# A nanobody against a DUF427 domain-containing protein

The target is a DUF427 domain-containing protein from Phyllobacteriaceae.

Target sequence: MQPLAANSARHPGALTITPFNGTVTVRFSDAIVASTERAKVLHEEGHDPVFYIPFEDIYFDLLEKTNTTRRSPSKGTASYWRVHAVGGSADDFMWAYETPDTPAKAIARHGAFDPDKARIDADPAEDKRHTPHIPE

Starting nanobody, numbered sequentially along the chain: QVQLQESGGGLVQPGGSLRLSCAASGSNFSKNSMGWYRQAPGKQRELVAAITSQGIPLYADSVKGRFTISRDNAKNTVYLQMNSLKPEDTAVYYCTAFRGPDNDAYWGQGTQVTVSS

Computed backbone of the complex, before any changes:
């Protein structure tokens, strides 16, 4: 029996999670919902790369956790939050894997944002000329 | 449903440049994140670059500084400018349109890039 069908149909999720070197800011309308220098990028083959932002850098005062959940075969069960601002709200604005499966452990306590509803700006910190030293 | 048509591949000498294009047909191109993968013979397929629906580019470490991904939503087209090409960049390059976290991407048929003296 050739292993091709098992390999192609049951790939164990080539999932990587890497730090993003730079600043990521998330807005809903004019309100900043998150701002971080510690974002991670999750990539799974065939799927969008997604920014995940530590909960410490998310302004939960604008967010309301809802009863919506969604199962991911590779990451676990996602919980969802809606966002509220002056003049509007949006359902399913942020999600998080609060108890992620082992391949996604590094994004525990990180939130990701729907790019159709959120404005996500990423500003890489890299400077090709010369990076200033961190003050001591 | 989205259909993807790559173009711009070919044979080029080391140090040369190529620009790949991927024309998308179908609805909602501006809402899709787009990407380029490559697969060399005997290697696993790897992401080369992606660009989000909001225009944020992401690159594999092996191509940072040499490759630039961009998109033109008016033309429903994503581009990969490949500069300073090396023999190890030789591969079939596939355009992809991502459909969100739980759906398989749409894939183009691929275009061959060969970097050889």
């Amino acid at each position: 029996m050739q292993p091709l069908a098992a390999n192609s149909a049951r790939h164990p999720g080539a999932l990587t999670i890497t730090p993003f070197n730079g600043t990521v800011t998330v807005r809903f309308s004019d309100a900043i919902v998150a701002s971080t220098e510690r974002a991670k990028v999750l990539h799974e083959e065939g799927h969008d790369p997604v920014f995940y932002i530590p909960f410490e850098d998310i302004y939960f005062d604008l967010l309301e956790k809802t009863n919506t959940t969604r199962r991911s075969p590779s990451k676990g069960t996602a919980s969802y939050w809606r966002v509220h601002a002056v003049g509007g709200s949006a359902d399913d604005f942020m999600w998080a894997y609060e108890t992620p499966d082992t391949p996604a452990k590094a994004i525990a306590r990180h939130g990701a944002f729907d790019p159709d509803k959120a404005r996500i700006d990423a500003d890489p910190a890299e400077d090709k000329r010369h990076t200033p030293h961190i003050p001591e | 449903q989205v259909q993807l048509q790559e173009s711009g591949g070919g044979l080029v000498q080391p140090g040369g440049s190529l620009r790949l294009s991927c024309a998308a047909s179908g609805s909602n191109f501006s809402k899709n994140s787009m990407g380029w993968y490559r697969q060399a013979p005997g290697k696993q397929r790897e992401l080369v670059a992606a660009i989000t629906s909001q225009g944020i580019p992401l690159y594999a470490d092996s191509v940072k500084g040499r490759f630039t991904i961009s998109r033109d939503n008016a033309k429903n087209t994503v581009y990969l400018q490949m500069n300073s090409l090396k023999p190890e960049d030789t591969a079939v390059y596939y355009c992809t349109a991502f459909r969100g976290p739980d759906n398989d991407a749409y894939w183009g048929q691929g275009t061959q890039v060969t970097v050889s003296s």

All structures and binding effects here are model predictions, and experiments might show something different.

## CDR2 and CDR3 at the target's loops

The first candidate carries S53→Q in the binder's CDR2, where serine makes no steady contact with the target. Its predicted association is favored over that of the starting design. Q53 rests against target P115 and hydrogen-bonds to target D116, while binder D102 loses a salt bridge to target R70. The longer polar side chain probably spans a gap that serine cannot. This candidate becomes the parent, the design on which further substitutions are made.

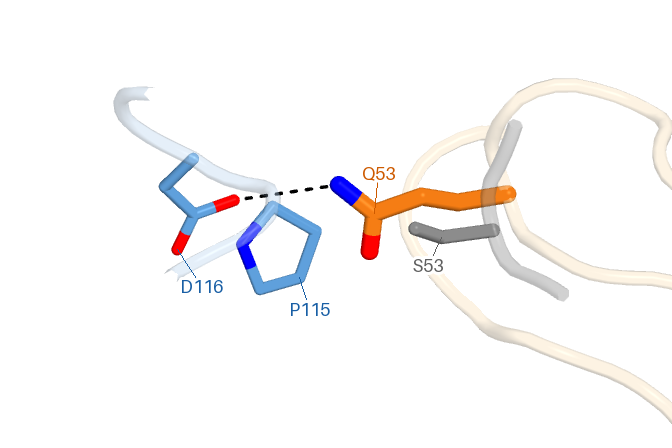
S53→Q beside target P115 and D116, with the old side chain in gray, the new one in orange and target residues in blue. In every panel, a dashed line is a polar contact in that particular model; a bond that most other predictions lack is treated as absent in the text.

In CDR3, A105→G removes a methyl group from a residue that lies against target G46. The prediction marks this as probably a much worse binder, and the parent stays. No reliable binding pose emerges. In this setting, the lost packing or glycine's added flexibility may unsettle the loop.

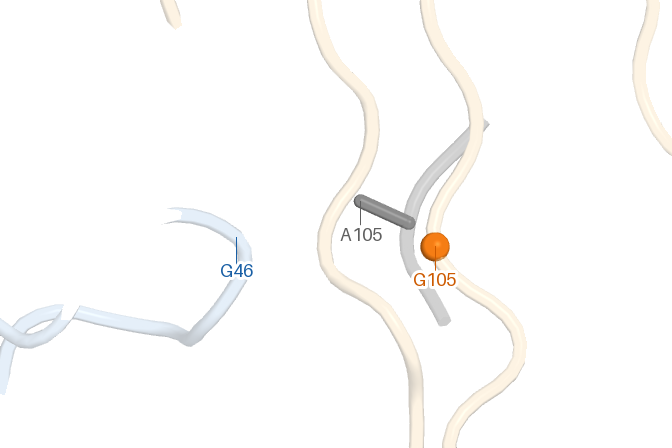
A105→G laid onto the parent's pose, with target G46.

G100→E adds an acidic side chain to a CDR3 residue whose backbone hydrogen-bonds to target D48. Predicted affinity turns out far lower, and the substitution is dropped. The model cannot place this binder with confidence. Glutamate may crowd the loop, and its negative charge would sit poorly near the target's aspartate.

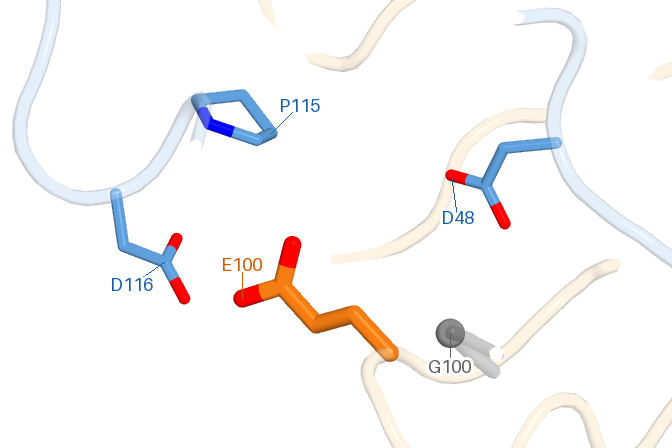
G100→E laid onto the parent's pose, with target D48, P115 and D116.

Q53→K replaces the glutamine that touches target P115 and D116. Modelled association is strongly disfavored relative to the parent, with no dependable pose, so Q53 stays. Lysine might seem a natural partner for D116, but opposite charges alone are evidently not enough. The site may suit the length and hydrogen-bonding geometry of an amide better.

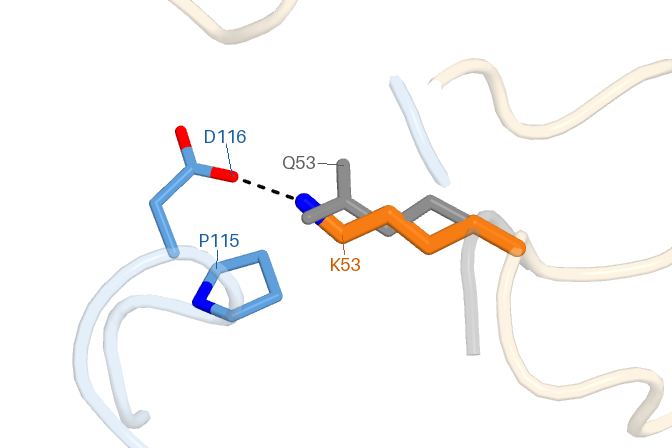
Q53→K beside target P115 and D116.

Nearby in CDR2, G55→D changes a residue with no lasting target contact. The computed verdict is a probably better binder, and it becomes the parent. D55 makes no steady contact either, and the backbone of binder P101 loses a hydrogen bond to target H47. The contacts do not explain the gain, though an effect on the shape of the CDR2 turn is possible.

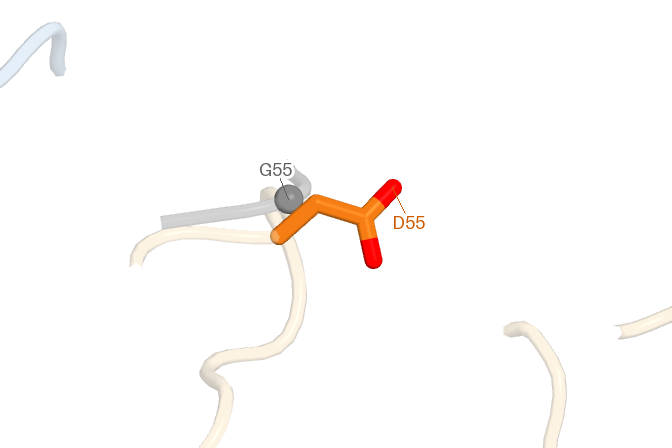
G55→D, with no target residue close enough to be drawn.

## CDR3 along the target's G46–P49 stretch

F98→Q puts a polar amide in place of the binder ring that lies across target G46, H47 and D48. Predicted affinity falls sharply, and the parent is kept. No credible pose is found. Glutamine probably makes a poor substitute for a nonpolar surface against this loop.

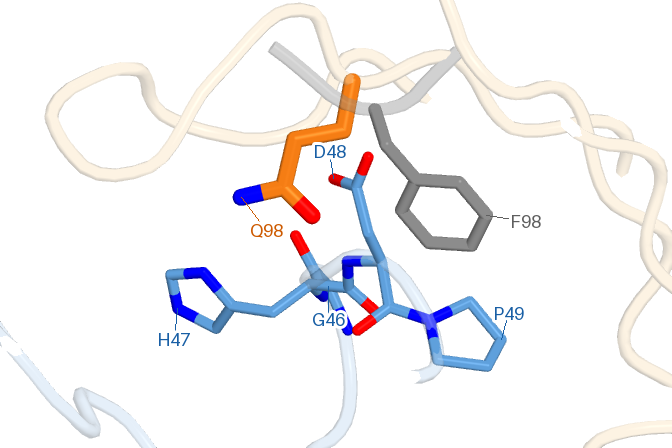
F98→Q laid onto the parent's pose, with target G46, H47, D48 and P49.

F98→W offers the same three target residues a larger ring system. Association is again predicted to be heavily disfavored, and F98 remains. This candidate also lacks a reliable pose. Nonpolar character alone seems insufficient, perhaps because the rigid indole is too bulky for the space.

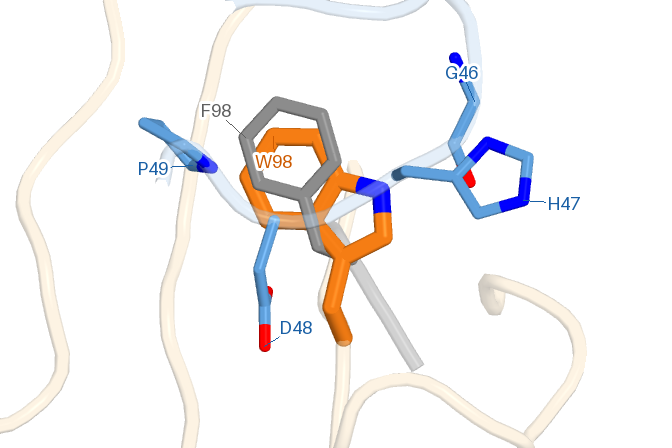
F98→W beside target G46, H47, D48 and P49.

The next candidate combines R99→L with A105→G. In the parent, R99 only grazes target D48 and A105 lies against target G46. The model rates the pair as probably a far poorer binder, and neither substitution is adopted. With two changes and no trustworthy pose, the loss cannot be assigned to either one.

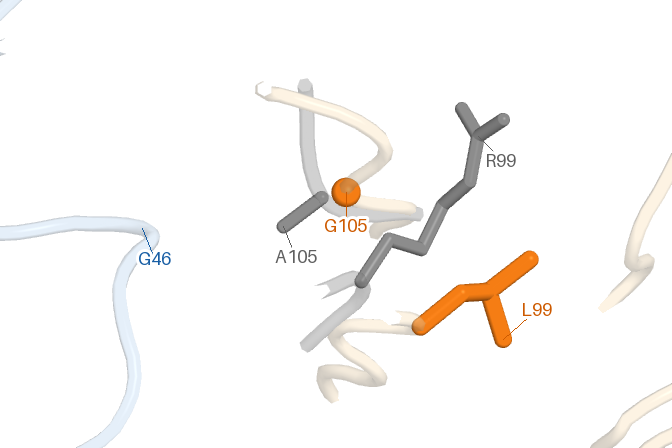
R99→L and A105→G laid onto the parent's pose, with target G46.

R99→Y changes only the arginine, with its marginal contact to target D48. Computed affinity is far lower, so the parent stands. The model settles on no convincing pose, a larger effect than so slight a contact explains. Both replacements at this position remove a positive charge, which may matter near an acidic target surface.

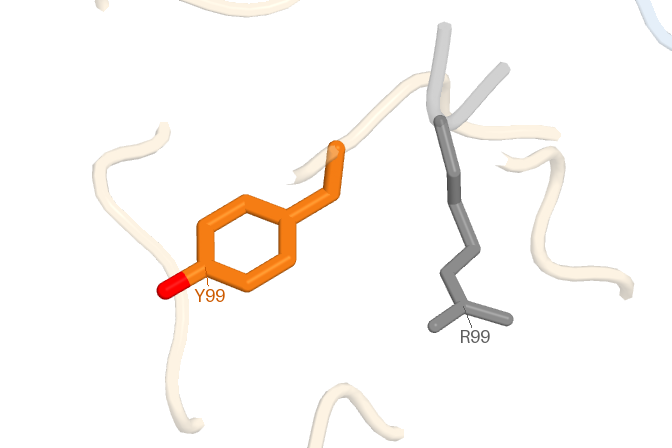
R99→Y, with no target residue close enough to be drawn.

F98→M and A105→G together alter the ring on target G46, H47 and D48 and the alanine on target G46. Predicted association is favored over the parent's, and both substitutions are carried forward. M98 keeps the ring's contacts and adds target P49, while G105 forms a backbone-to-backbone hydrogen bond with target G46. The backbone of binder R99 now bonds to target G46 and H47. Binder L58 gains contact with target H43, while framework Y37 loses its hold on H43 and its hydrogen bond to G46.

A flexible nonpolar methionine and a glycine may together let CDR3 lie closer to the target's backbone. Neither earns the credit alone: F98→M is never tested by itself, and A105→G fares badly in the earlier candidates that retain F98.

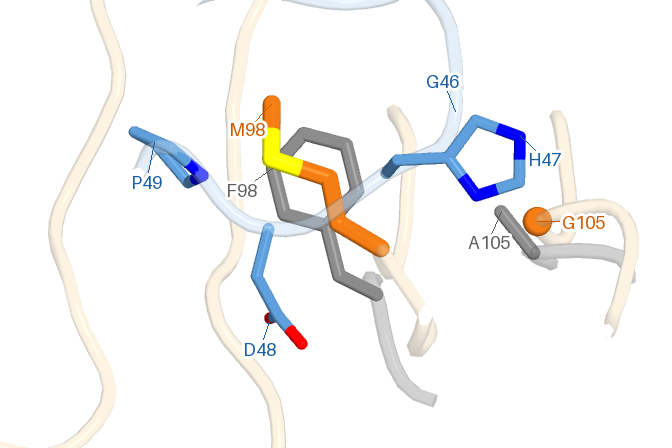
F98→M and A105→G beside target G46, H47, D48 and P49.

## Contacts near target P49 and R10

A50→L in CDR2 is paired with D104→E in CDR3. A50 just brushes target P49, while D104 packs against target R10 and hydrogen-bonds to its backbone. The prediction points to a much weaker binder, and the pair is discarded. No secure pose results. Both side chains grow, so crowding is plausible, but either could be responsible.

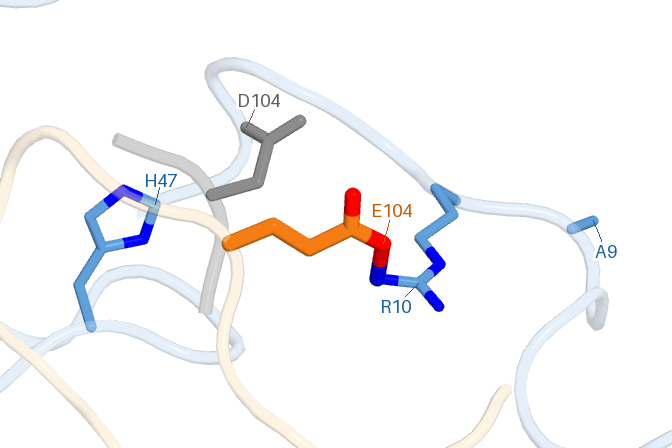
D104→E, one of the two substitutions, beside target A9, R10 and H47.

D104→S shortens and neutralizes the same partner of target R10. Predicted affinity turns out lower, and D104 is retained. S104 loses R10 and makes only a glancing contact with target G46. The backbone bond from binder R99 to target H47 also goes, as does the packing of binder W107 on G46. Aspartate probably has the reach and charge to hold this part of CDR3 beside the arginine.

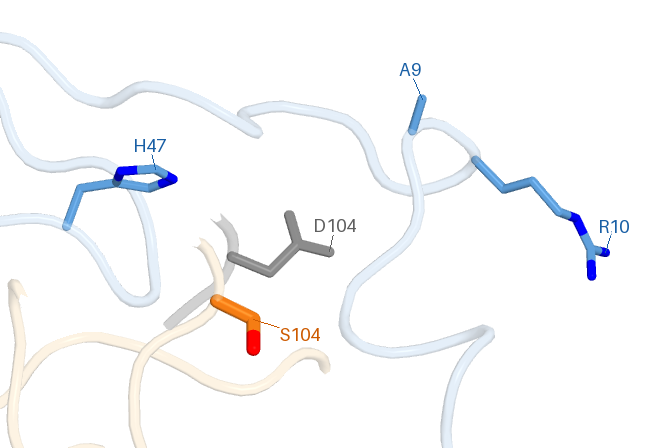
D104→S beside target A9, R10 and H47.

## The nonpolar patch around target F20

L58→I swaps isomers at a CDR2 position that contacts target F20, V41, H43, P49 and F51. Modelled association is strongly disfavored relative to the parent, which is kept. The pose shifts, and I58 retains V41, H43 and P49 but loses both phenylalanines. Isoleucine branches closer to the backbone, so it probably cannot fill the patch as leucine does, despite having the same size and similar hydrophobicity.

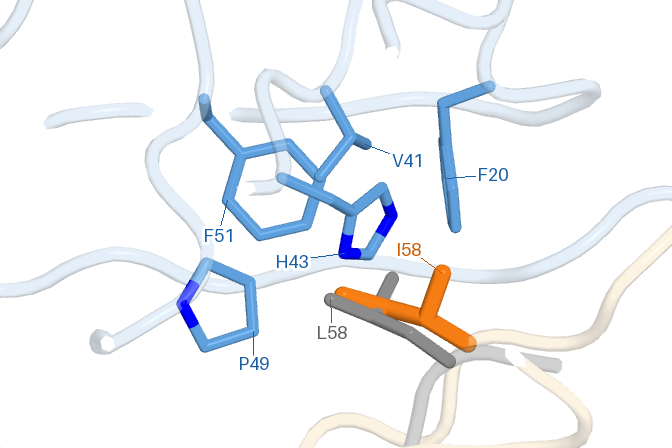
L58→I beside target F20, V41, H43, P49 and F51.

## CDR1

S33→G removes a binder side chain that sits against target D48 and hydrogen-bonds to it. The model judges this probably a far worse binder, so S33 stays. G33 still bonds to D48 through its backbone, but the side-chain contact is gone, along with a backbone hydrogen bond from binder N103 to target H47. The small hydroxyl side chain likely secures the carboxylate in a way that backbone alone does not.

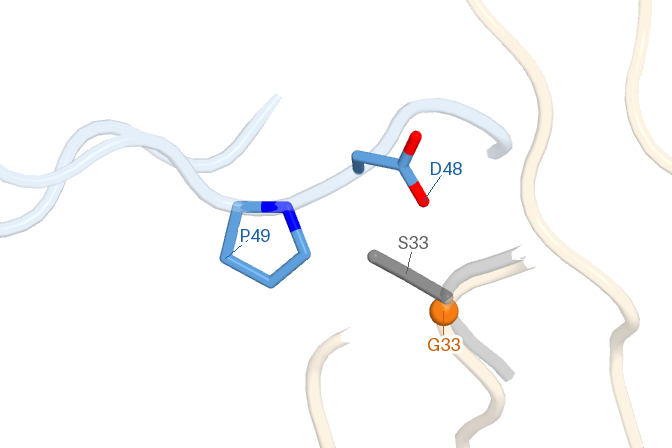
S33→G beside target D48 and P49.

N32→Y places an aromatic ring at a binder position with no steady target contact. Predicted affinity turns out higher, and the substitution is kept. Y32 has no steady contact either, but the pose shifts. Binder R99 gains a salt bridge to target D116, Q53 recovers its hydrogen bond to that residue, and framework R45 packs against target E45. In exchange, S33 loses its packing on target D48, and R99 its backbone bonds to target G46 and H47. The benefit appears indirect, perhaps arising from how tyrosine positions the neighboring loops.

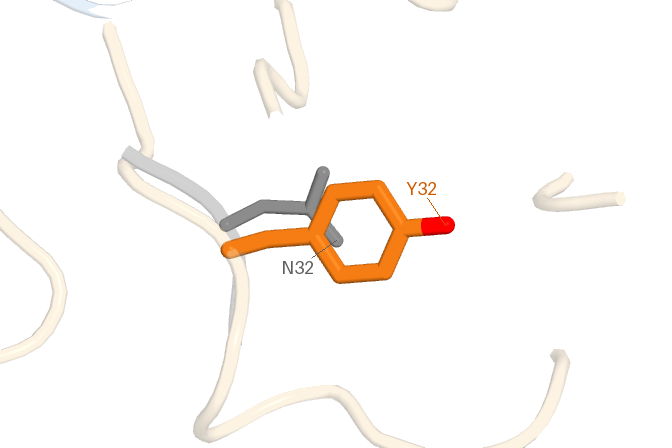
N32→Y, with no target residue close enough to be drawn.

## The interface as a whole

The best design carries N32→Y, S53→Q, G55→D, F98→M and A105→G. It is predicted to bind far better than the starting nanobody, and its interface is modelled with confidence.

Final sequence: QVQLQESGGGLVQPGGSLRLSCAASGSNFSKYSMGWYRQAPGKQRELVAAITQQDIPLYADSVKGRFTISRDNAKNTVYLQMNSLKPEDTAVYYCTAMRGPDNDGYWGQGTQVTVSS

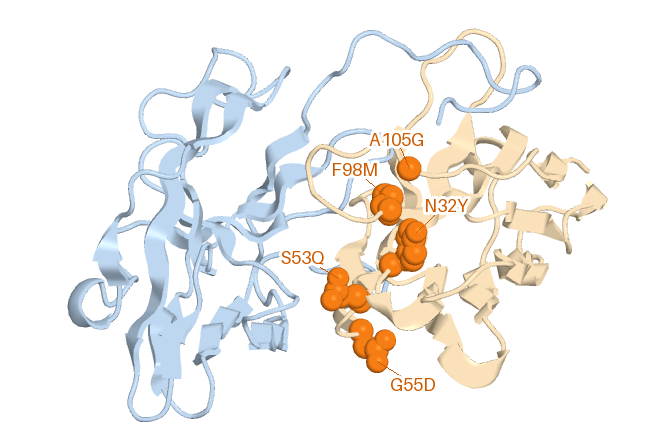
The final complex, with the target in pale blue, the binder in pale orange and the side chains that differ from the start as orange spheres.

The predictions favor a binder that follows the target's G46–P49 stretch closely. Nonpolar, flexible M98 paired with G105 suits it, with backbone hydrogen bonds from G100, P101 and G105, and the small hydroxyl of S33 meeting target D48. On the target's nonpolar patch they favor leucine at 58, which reaches both F20 and F51, alongside I56 on target F51, I120 and A122.

Polar contacts surround this core. The predictions favor glutamine at 53 and arginine at 99 for target D116, and aspartate at 104 for target R10. Binder Q54 bonds to the target backbone at P115, A118 and I120, while R45 and D102 pair with target E45 and K75, though none of these three is varied. Y32 and D55 are favored without steady contacts of their own.

The changes to avoid, according to the predictions, are glutamine or tryptophan at 98, tyrosine at 99, glutamate at 100, lysine at 53, isoleucine at 58, serine at 104 and glycine at 33. Glycine at 105 is disfavored while F98 remains, as is enlarging positions 50 and 104 together.